This is a computational redesign of an 81-residue minibinder against the Zn-ribbon domain-containing OB-fold protein from Rhodoferax sp., whose sequence may cover only one domain.

Target sequence: MAINDLVKQIPVREKLLSAPLTPLSDVRLLGSKCSSCGEVSLGEVSSCQNCAGESLTTIPLSARGTLWTFTVIRNKPPGDFKGQVPMGEGLVELPDGIRVKSPLGGDVERYQIGMELKFVAYPLYVNDNGQEVIAFRFDPV
Starting binder: GNYENFTSEDIVNMAYLHEDAGEKEFHSPKGPVIFESSEEMLEIMASLVSKKEDKEEVIEALKEVLSEDDFEMFLEFLAQQ

Modelled complex:
């Protein structure tokens, strides 16, 4: 059997997580830093969200941040929702100069504005091809 | 908390989380805000935006964040201000 028949991991979204996905503890969220204005955008992007410049450097974003805003999803959304409710979602402020919208782990009743969070890459589900689909969240430290 | 002192950024962040999360609660450094409905939230947002010096920039940002239906309702409330 050829080695390329093995079950593989894929990211939940292209251009968002570093490669390789193994080990998951080494995975980082990616940003793009504009050489013209210094703005950091989420993911690998081709133009700056602030100035439309096209000279960008892909950087790994910090694995630590602070909770800036949040809400709690208490009712399962319509469609093919893979998570569990209640679930936190918030803006996480990173020292890289960006706020990232992210699912939040931990106890939704204990979230506090300003709490320290850590980046986690994790298998969200296994798709029809037997591949682990890797998502990310931020968990309380 | 209360929304009376929300900045333009606070308004956009609240819209952004609402459209993704589907809930009407928003927690920020200014404290929690809980609306009874999306309609109430959009009406309050329109009132706040109507008073901002950067109103047109905020409207453009909300157009990118809100669903078509929510943005149309926001505009209807804004026209009443």
């Amino acid at each position: 059997m050829a080695i390329n028949d093995l079950v593989k991991q894929i990211p939940v979204r292209e251009k968002l997580l570093s490669a390789p996905l193994t080990p998951l503890s080494d995975v980082r969220l990616l940003g793009s830093k504009c050489s013209s204005c210094g703005e950091v955008s989420l993911g690998e992007v081709s133009s700056c969200q602030n100035c439309a410049g096209e000279s960008l450097t892909t950087i790994p974003l910090s694995a630590r941040g602070t909770l800036w805003t949040f809400t709690v999803i208490r009712n399962k959304p319509p469609g093919d929702f893979k998570g569990q409710v209640p679930m936190g979602e918030g803006l996480v402020e990173l020292p890289d100069g960006i706020r990232v919208k992210s699912p939040l782990g931990g106890d939704v009743e204990r979230y506090q504005i300003g709490m320290e969070l850590k980046f986690v890459a994790y298998p969200l589900y296994v798709n029809d091809n037997g591949q682990e689909v890797i998502a990310f969240r931020f968990d309380p430290v | 908390g209360n929304y009376e002192n929300f900045t333009s950024e606070d308004i956009v962040n609240m819209a952004y989380l609402h459209e993704d999360a589907g809930e009407k609660e928003f927690h920020s450094p200014k404290g929690p805000v809980i609306f009874e409905s999306s309609e109430e939230m959009l009406e309050i947002m329109a009132s706040l935006v109507s008073k901002k010096e950067d109103k047109e920039e905020v409207i453009e940002a909300l157009k990118e964040v809100l669903s078509e239906d929510d943005f149309e309702m926001f505009l209807e409330f804004l026209a009443q201000q």

Every structure here is modelled, and every verdict on binding is inferred from those models; nothing was measured.

The site on the target is a strand running W68 to I73, flanked by E89, G90, L91, R99 and K101 on neighboring strands, with R74, N75, P77, P78 and I113 in loops. It mixes greasy surface with charges of both signs. The binder meets it with one helix (E9, N13, Y16, L17), a loop (D20 to E23) and a strand (K24 to S28) that pairs with the target's own strand. Each variant below is compared with the reference, the best design so far.

What happens with N13G/L17H/A21F? In the starting design, helix residue N13 rests on the target's L91, L17 covers T69, F70, G90, L91 and K101, and loop residue A21 touches I73.

Prediction: this variant is expected to be a far weaker binder, and the reference stays. The model finds no dependable placement, so the new contacts can't be read. One likely factor is that histidine is more polar than the leucine it replaces on a greasy patch, but three mutations changed together.

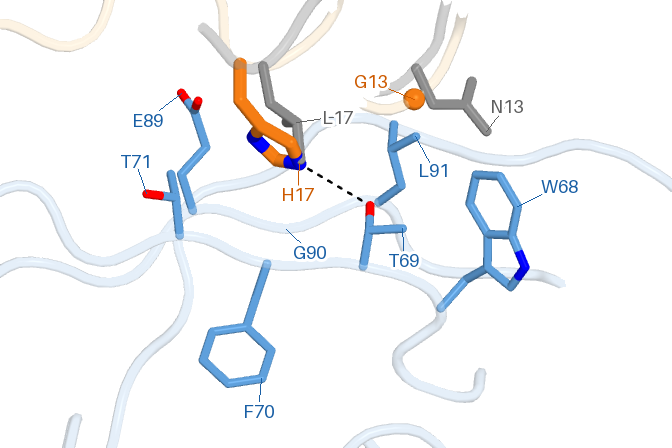
Close-up of L17H and N13G near the target's W68, T69, F70, T71, E89, G90 and L91, with old side chains gray, new ones orange and target residues blue. Only one of the repeated predictions is pictured each time, with dashes for its possible hydrogen bonds; the description keeps to bonds found in a majority of the models.

Can the binder take Y16F/H27E? Y16, on the helix, lies against the target's L91 and K101. H27, on the strand, pairs backbone to backbone with F70 and also covers it.

Prediction: the variant is predicted to bind more weakly, so the reference is kept. The binder settles in a different pose, where F16 reaches T71, E89, G90, L91 and K101 but E27 has no lasting contact. Losing the strand contact at F70 may outweigh what F16 gains, though the two mutations can't be separated.

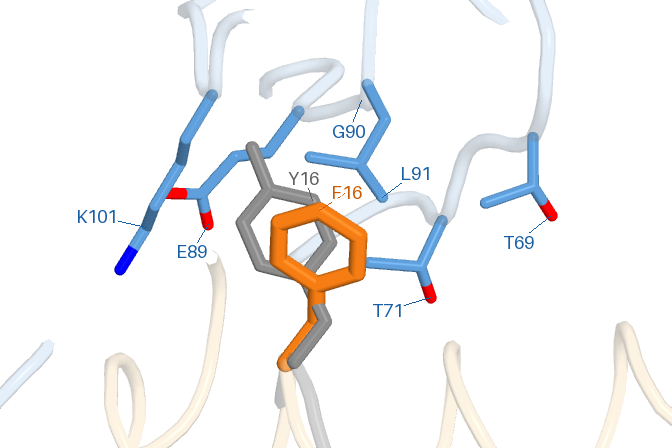
Close-up of Y16F, with the old binder laid onto the new pose, beside the target's T69, T71, E89, G90, L91 and K101.

How much do two glutamates matter? The variant is E9L/E23N. E9 forms a salt bridge with the target's R99; E23, in the loop, touches I73 and R74, and its side chain hydrogen-bonds to the backbone of R74 and to N75.

Prediction: the pair is expected to reduce affinity greatly, and the reference doesn't change. No trustworthy pose emerges. Both mutations remove a negative charge near a target arginine, which plausibly hurts.

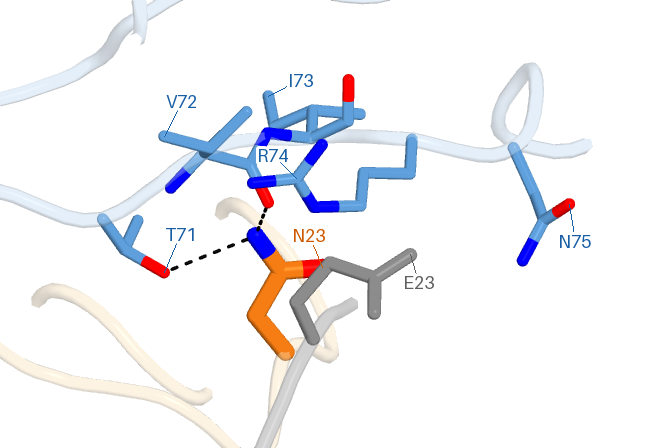
Close-up of E23N near the target's T71, V72, I73, R74 and N75.

Next comes A21D/F26L. A21 touches the target's I73, and F26, on the strand, covers T69.

Prediction: binding is predicted to diminish sharply, and the reference carries on. The variant can't be placed reliably. A charged aspartate is probably a poor partner for I73, but F26L may contribute too.

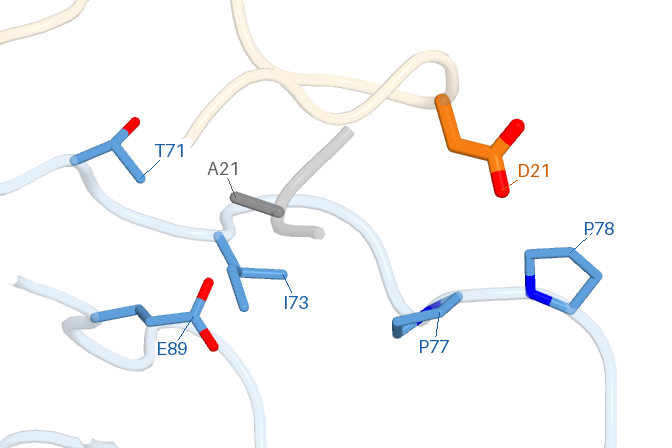
Close-up of A21D, with the variant laid onto the earlier pose, near the target's T71, I73, P77, P78 and E89.

Would more grease help? L17F/E25L keeps position 17 hydrophobic but makes it bulkier, and replaces E25, a strand residue whose backbone hydrogen-bonds to the target's T71 while its side chain forms a salt bridge with R74.

Prediction: a far weaker binder is expected, and the reference holds. The interface isn't resolved with any certainty. Leucine can't replace the charge that pairs with R74, which is one probable cost; the larger ring at 17 could be another.

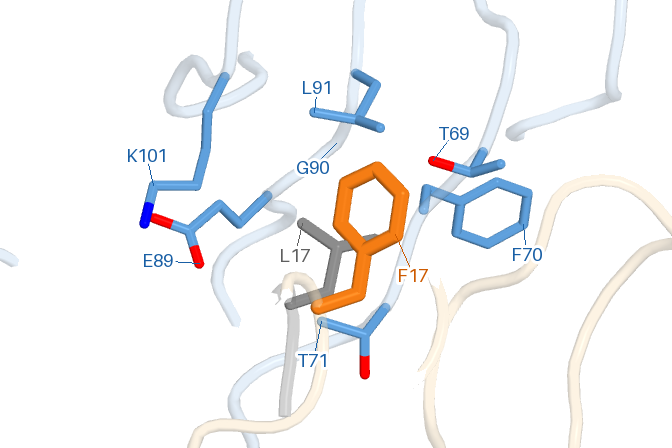
Close-up of L17F, with the variant laid onto the earlier pose, near the target's T69, F70, T71, E89, G90, L91 and K101.

What about polar and charged replacements in L17Q/A21H/E23K? These positions supply the broad leucine contact, the touch on the target's I73, and the loop's bonds to R74 and N75.

Prediction: this trio is predicted to bind much more weakly, leaving the reference in place. Its new contacts are too uncertain to describe. E23K sets a positive charge near the target's R74, a likely source of repulsion, though not a proven sole cause.

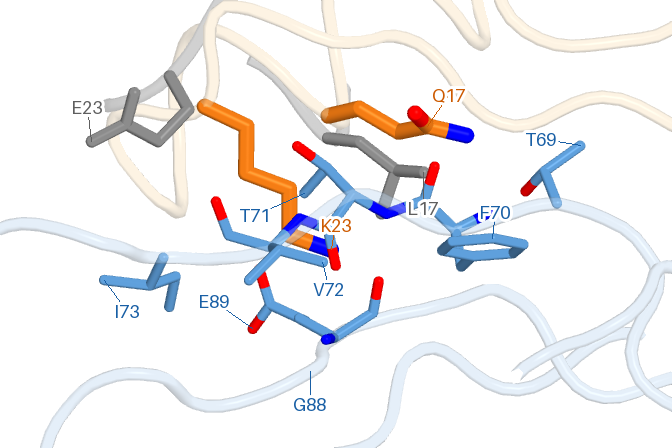
Close-up of L17Q and E23K, with the variant laid onto the earlier pose, near the target's T69, F70, T71, V72, I73, G88 and E89.

Now P29K/L42F. P29, in the loop after the strand, leans on the target's W68 and I113. L42 sits on the second helix, with no lasting contact to the target.

Prediction: the variant is expected to be a stronger binder, and it becomes the reference. K29 keeps I113 but gives up W68, while F42 still makes no lasting contact. Elsewhere, E9 gains a hydrogen bond to W68, N13 now touches T69, Y16's backbone bonds to K101, and D20 moves off E89 and K101. The gain may come from this resettling; which mutation drives it is unknown.

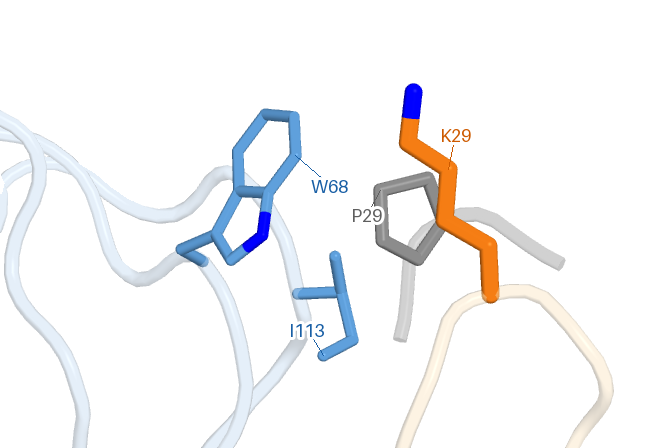
Close-up of P29K near the target's W68 and I113.

Is there room for a ring in the loop? G22Y/F26M tests it. In the new reference, G22 only grazes the target's N75 and K76, and F26 lightly meets T69, F70 and T71.

Prediction: this variant is predicted to bind far more weakly, and the reference remains. The model gives no reliable placement. Tyrosine is much larger than glycine and may not fit there, while the part played by F26M stays open.

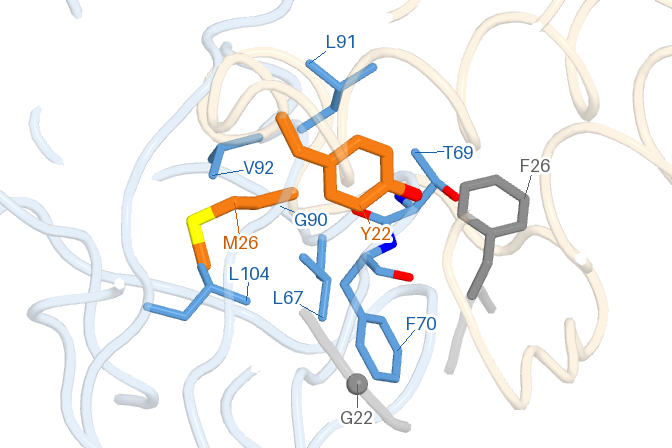
Close-up of F26M and G22Y, with the variant laid onto the earlier pose, near the target's L67, T69, F70, G90, L91, V92 and L104.

Then K24F/S28E/K29F, all at or beside the strand. K24 lies on the target's I73, S28 makes slight contact with T69 and I113, and K29 rests on I113.

Prediction: the mutations are expected to reduce affinity severely, so the reference is unchanged. Nothing firm can be said about the new contacts. S28E puts a charge beside I113, which is plausibly unfavorable, but two new phenylalanines arrive with it.

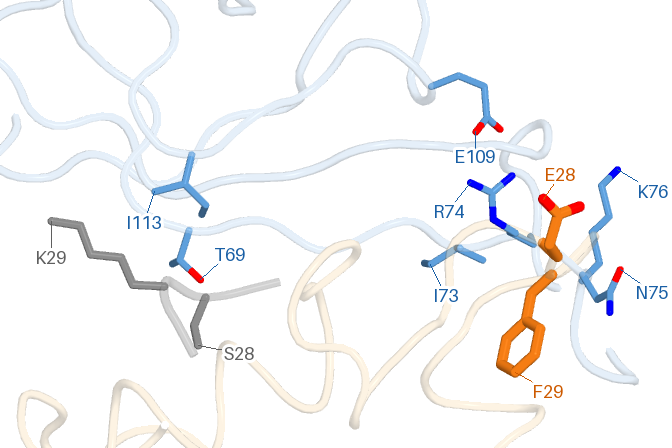
Close-up of K29F and S28E, with the variant laid onto the earlier pose, near the target's T69, I73, R74, N75, K76, E109 and I113.

How about two modest swaps, N13Q/S28T? N13 touches the target's T69, and S28 only brushes T69 and I113.

Prediction: binding is predicted to drop by a large margin, and the reference stands. Here the new contacts are readable: Q13 hydrogen-bonds to W68 and lies on L91, while T28 behaves much as serine did. But E9 loses its bond to W68, L17 leaves K101, and E23 loses its backbone pairing with R74. The longer Q13 may displace E9 from W68, yet that hardly accounts for so large a fall.

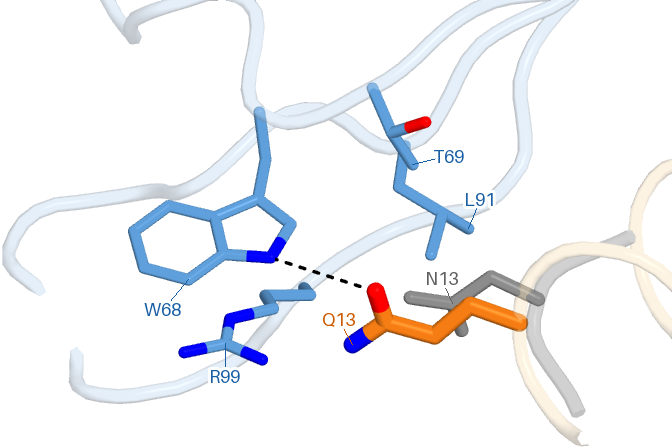
Close-up of N13Q near the target's W68, T69, L91 and R99.

Can the helix carry different charges? In E9K/L17D, the mutations replace E9, which bonds to the target's W68 and R99, and L17, which covers T69, F70, T71, E89, G90 and K101.

Prediction: a far weaker binder is expected, and the reference keeps its place. No pose can be relied on. K9 would face R99 and D17 would sit near E89, so like charges meet at both ends, a probable penalty.

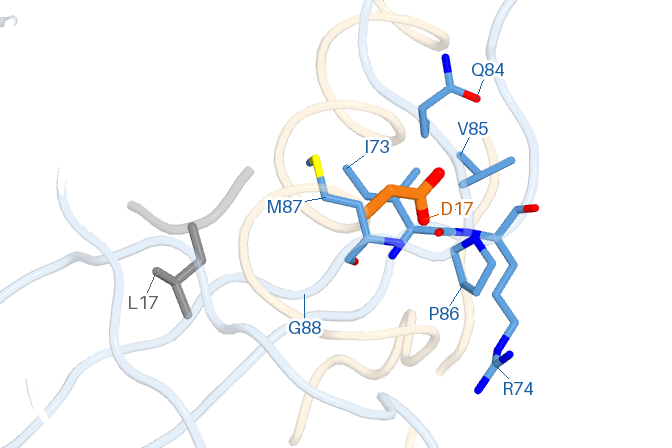
Close-up of L17D, with the variant laid onto the earlier pose, near the target's I73, R74, Q84, V85, P86, M87 and G88.

What of E9Q/G22W/H27Y? E9 holds the target's W68 and R99, G22 grazes N75 and K76, and H27 bonds through its backbone to T69 and F70 while covering F70.

Prediction: this variant is predicted to bind far less tightly, so the reference goes forward. The modelled arrangement is too doubtful to read. Glutamine is neutral and can't form a salt bridge with R99, one likely loss among three mutations.

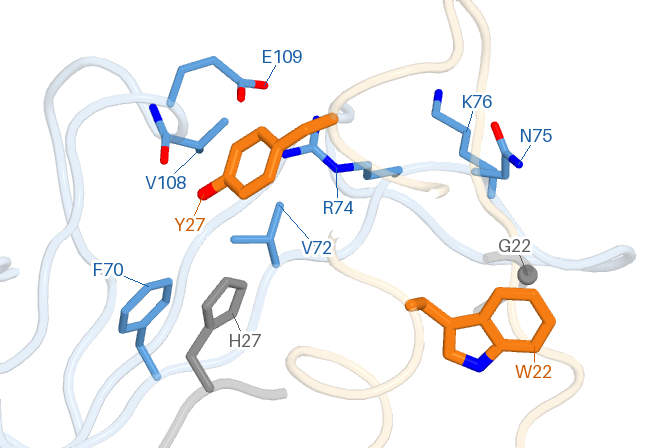
Close-up of H27Y and G22W, with the variant laid onto the earlier pose, near the target's F70, V72, R74, N75, K76, V108 and E109.

L17Y/H27G returns to two central positions: the leucine spread over the target's T69 to T71, E89, G90 and K101, and the histidine paired with its strand at T69 and F70.

Prediction: the change is expected to diminish binding strongly, with no change of reference. The variant has no settled pose. Glycine has no side chain to cover F70, which probably costs contact, and tyrosine's bulk at 17 may add to it.

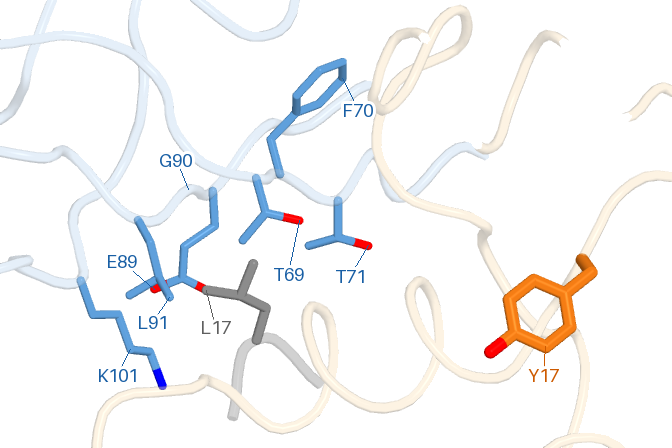
Close-up of L17Y, with the variant laid onto the earlier pose, near the target's T69, F70, T71, E89, G90, L91 and K101.

Does positive charge suit this surface? L17K/A21G/E25R changes the central leucine, the alanine on the target's I73, and E25, which pairs by backbone with T71 and V72 and by charge with R74.

Prediction: much weaker binding is predicted, and the reference survives. Contacts can't be assigned with confidence. E25R turns an attraction to R74 into a likely repulsion, though its share can't be isolated.

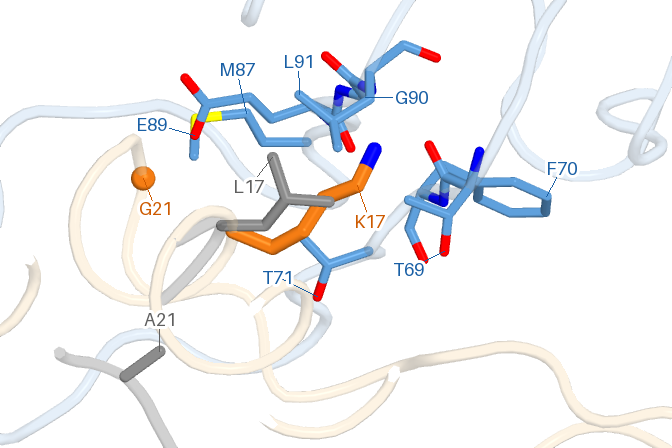
Close-up of L17K and A21G, with the variant laid onto the earlier pose, near the target's T69, F70, T71, M87, E89, G90 and L91.

Next is N13H/H27M/S28Y. N13 touches the target's T69, H27 covers F70 and bonds by backbone to T69 and F70, and S28 makes only light contact with T69 and I113.

Prediction: affinity is expected to fall steeply, so the reference persists. The model doesn't settle on an interface. All three side chains change in size or shape, and S28Y, the largest increase, may crowd the strand.

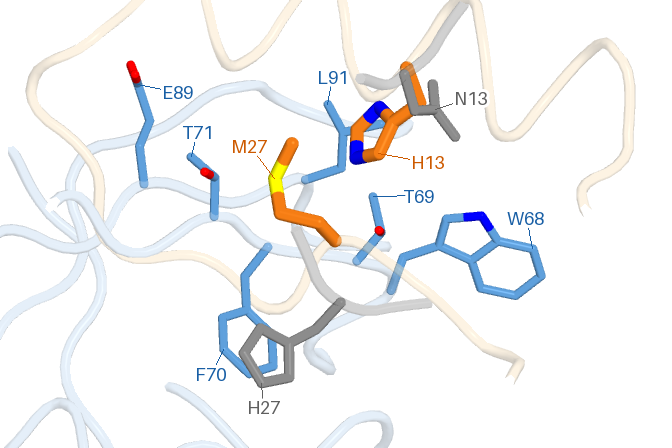
Close-up of H27M and N13H, with the variant laid onto the earlier pose, near the target's W68, T69, F70, T71, E89 and L91.

E19D/E25M/H27F tests the strand again. E19, in the loop, touches the target's I73 with its charge uncomfortably near E89; E25 and H27 pair with the target's strand, and E25 also bridges to R74.

Prediction: the variant is predicted to be a far weaker binder, and the reference is retained. Its placement is unreliable. Methionine has no charge to offer R74, a plausible part of the loss.

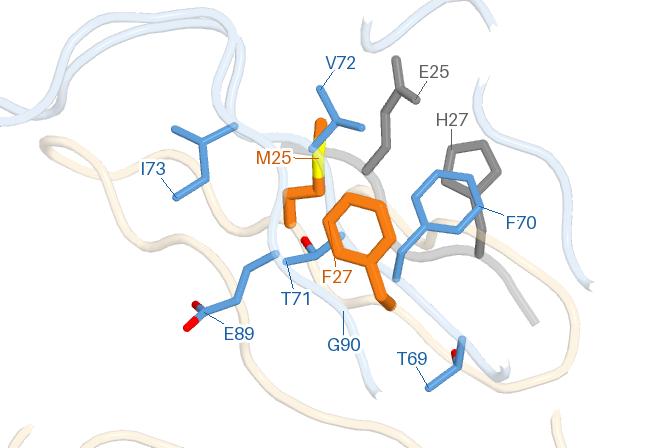
Close-up of E25M and H27F, with the variant laid onto the earlier pose, near the target's T69, F70, T71, V72, I73, E89 and G90.

Now D20G/K24Q/P32S. D20 merely grazes the target's P77, K24 lies on I73, and P32, on the second strand, has no lasting contact.

Prediction: the trio is expected to enhance affinity, and it becomes the new reference. G20 lightly meets P77 and P78, Q24 still covers I73, and S32 stays clear of the target, while E25 no longer touches V72 with its side chain. These contacts don't explain the gain, and no single mutation can claim it.

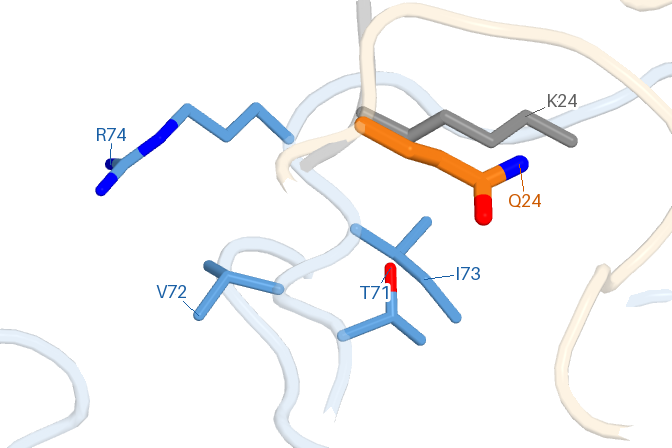
Close-up of K24Q near the target's T71, V72, I73 and R74.

Can aspartate stand in for glutamate? E9D/E23D keeps both charges but shortens both side chains. E9 bonds to the target's W68 and R99; E23 pairs by backbone with R74 and lies against it.

Prediction: the variant is predicted to bind more weakly, so the reference stays. D9 keeps both of its partners, and D23 keeps the backbone pairing but shifts its side-chain contact from R74 to N75. The shorter reach of D23 may be part of the reason.

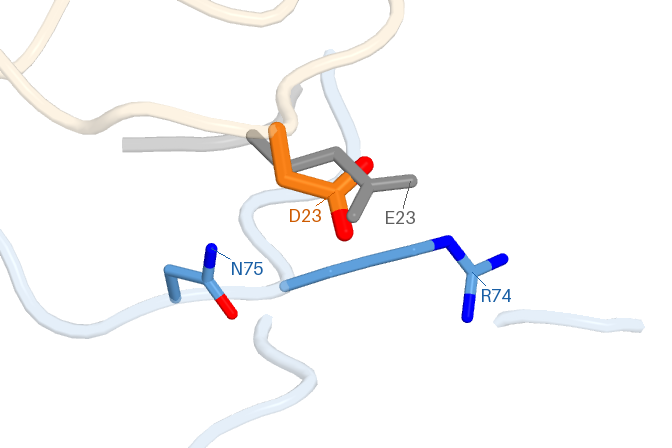
Close-up of E23D near the target's R74 and N75.

Last, A21L/F26Y. A21 now only skims the target's N75, P77 and P78, while F26 rests on T71.

Prediction: these mutations are expected to reduce affinity, and the reference is unchanged. L21 gains contact with I73 and P77, and Y26 moves from T71 to T69. Added contact at 21 doesn't bring a predicted gain; the shift at 26 may matter, but the contacts don't settle it.

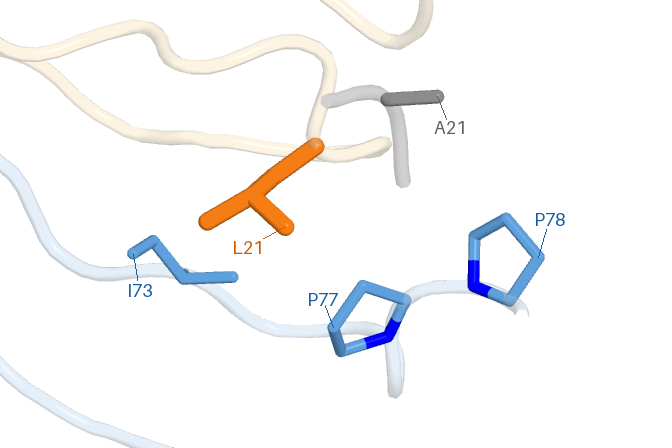
Close-up of A21L near the target's I73, P77 and P78.

The best design overall is therefore the D20G/K24Q/P32S variant, which also carries P29K/L42F. It is predicted to bind far more tightly than the starting binder.

Best design: GNYENFTSEDIVNMAYLHEGAGEQEFHSKKGSVIFESSEEMFEIMASLVSKKEDKEEVIEALKEVLSEDDFEMFLEFLAQQ

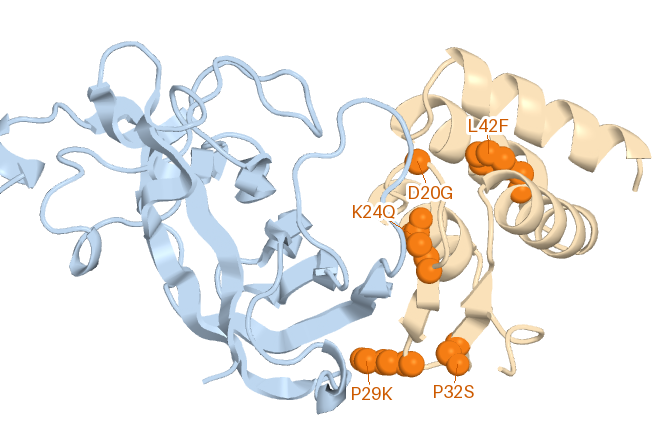
The whole complex, with the target pale blue, the binder pale orange, and side chains that differ from the start shown as orange spheres.

What does this target seem to want? The predictions favor a leucine at 17, at the center of the helix, against the target's T69, F70, E89, G90, L91 and K101. Polar, charged and aromatic replacements there all come out far weaker, though always alongside other mutations. They also favor glutamate at 9, for W68 and R99, and at 25, for R74; even aspartate at 9 appears only in a weaker pair. Glutamate at 23 looks useful beside R74, with the same caution.

On the strand, H27 covers F70 and pairs with T69 and F70 by backbone, and none of its tested replacements helps. N13 and F26 are also best left alone on this evidence, as is a small residue at 21 and 22. At the edges there is more freedom: lysine at 29 and glutamine at 24 both sit in improved designs, unproven individually. What to avoid, on these predictions, is positive charge facing R74 or R99, bulk in the tight loop, and any trade of the central leucine for extra polarity or size.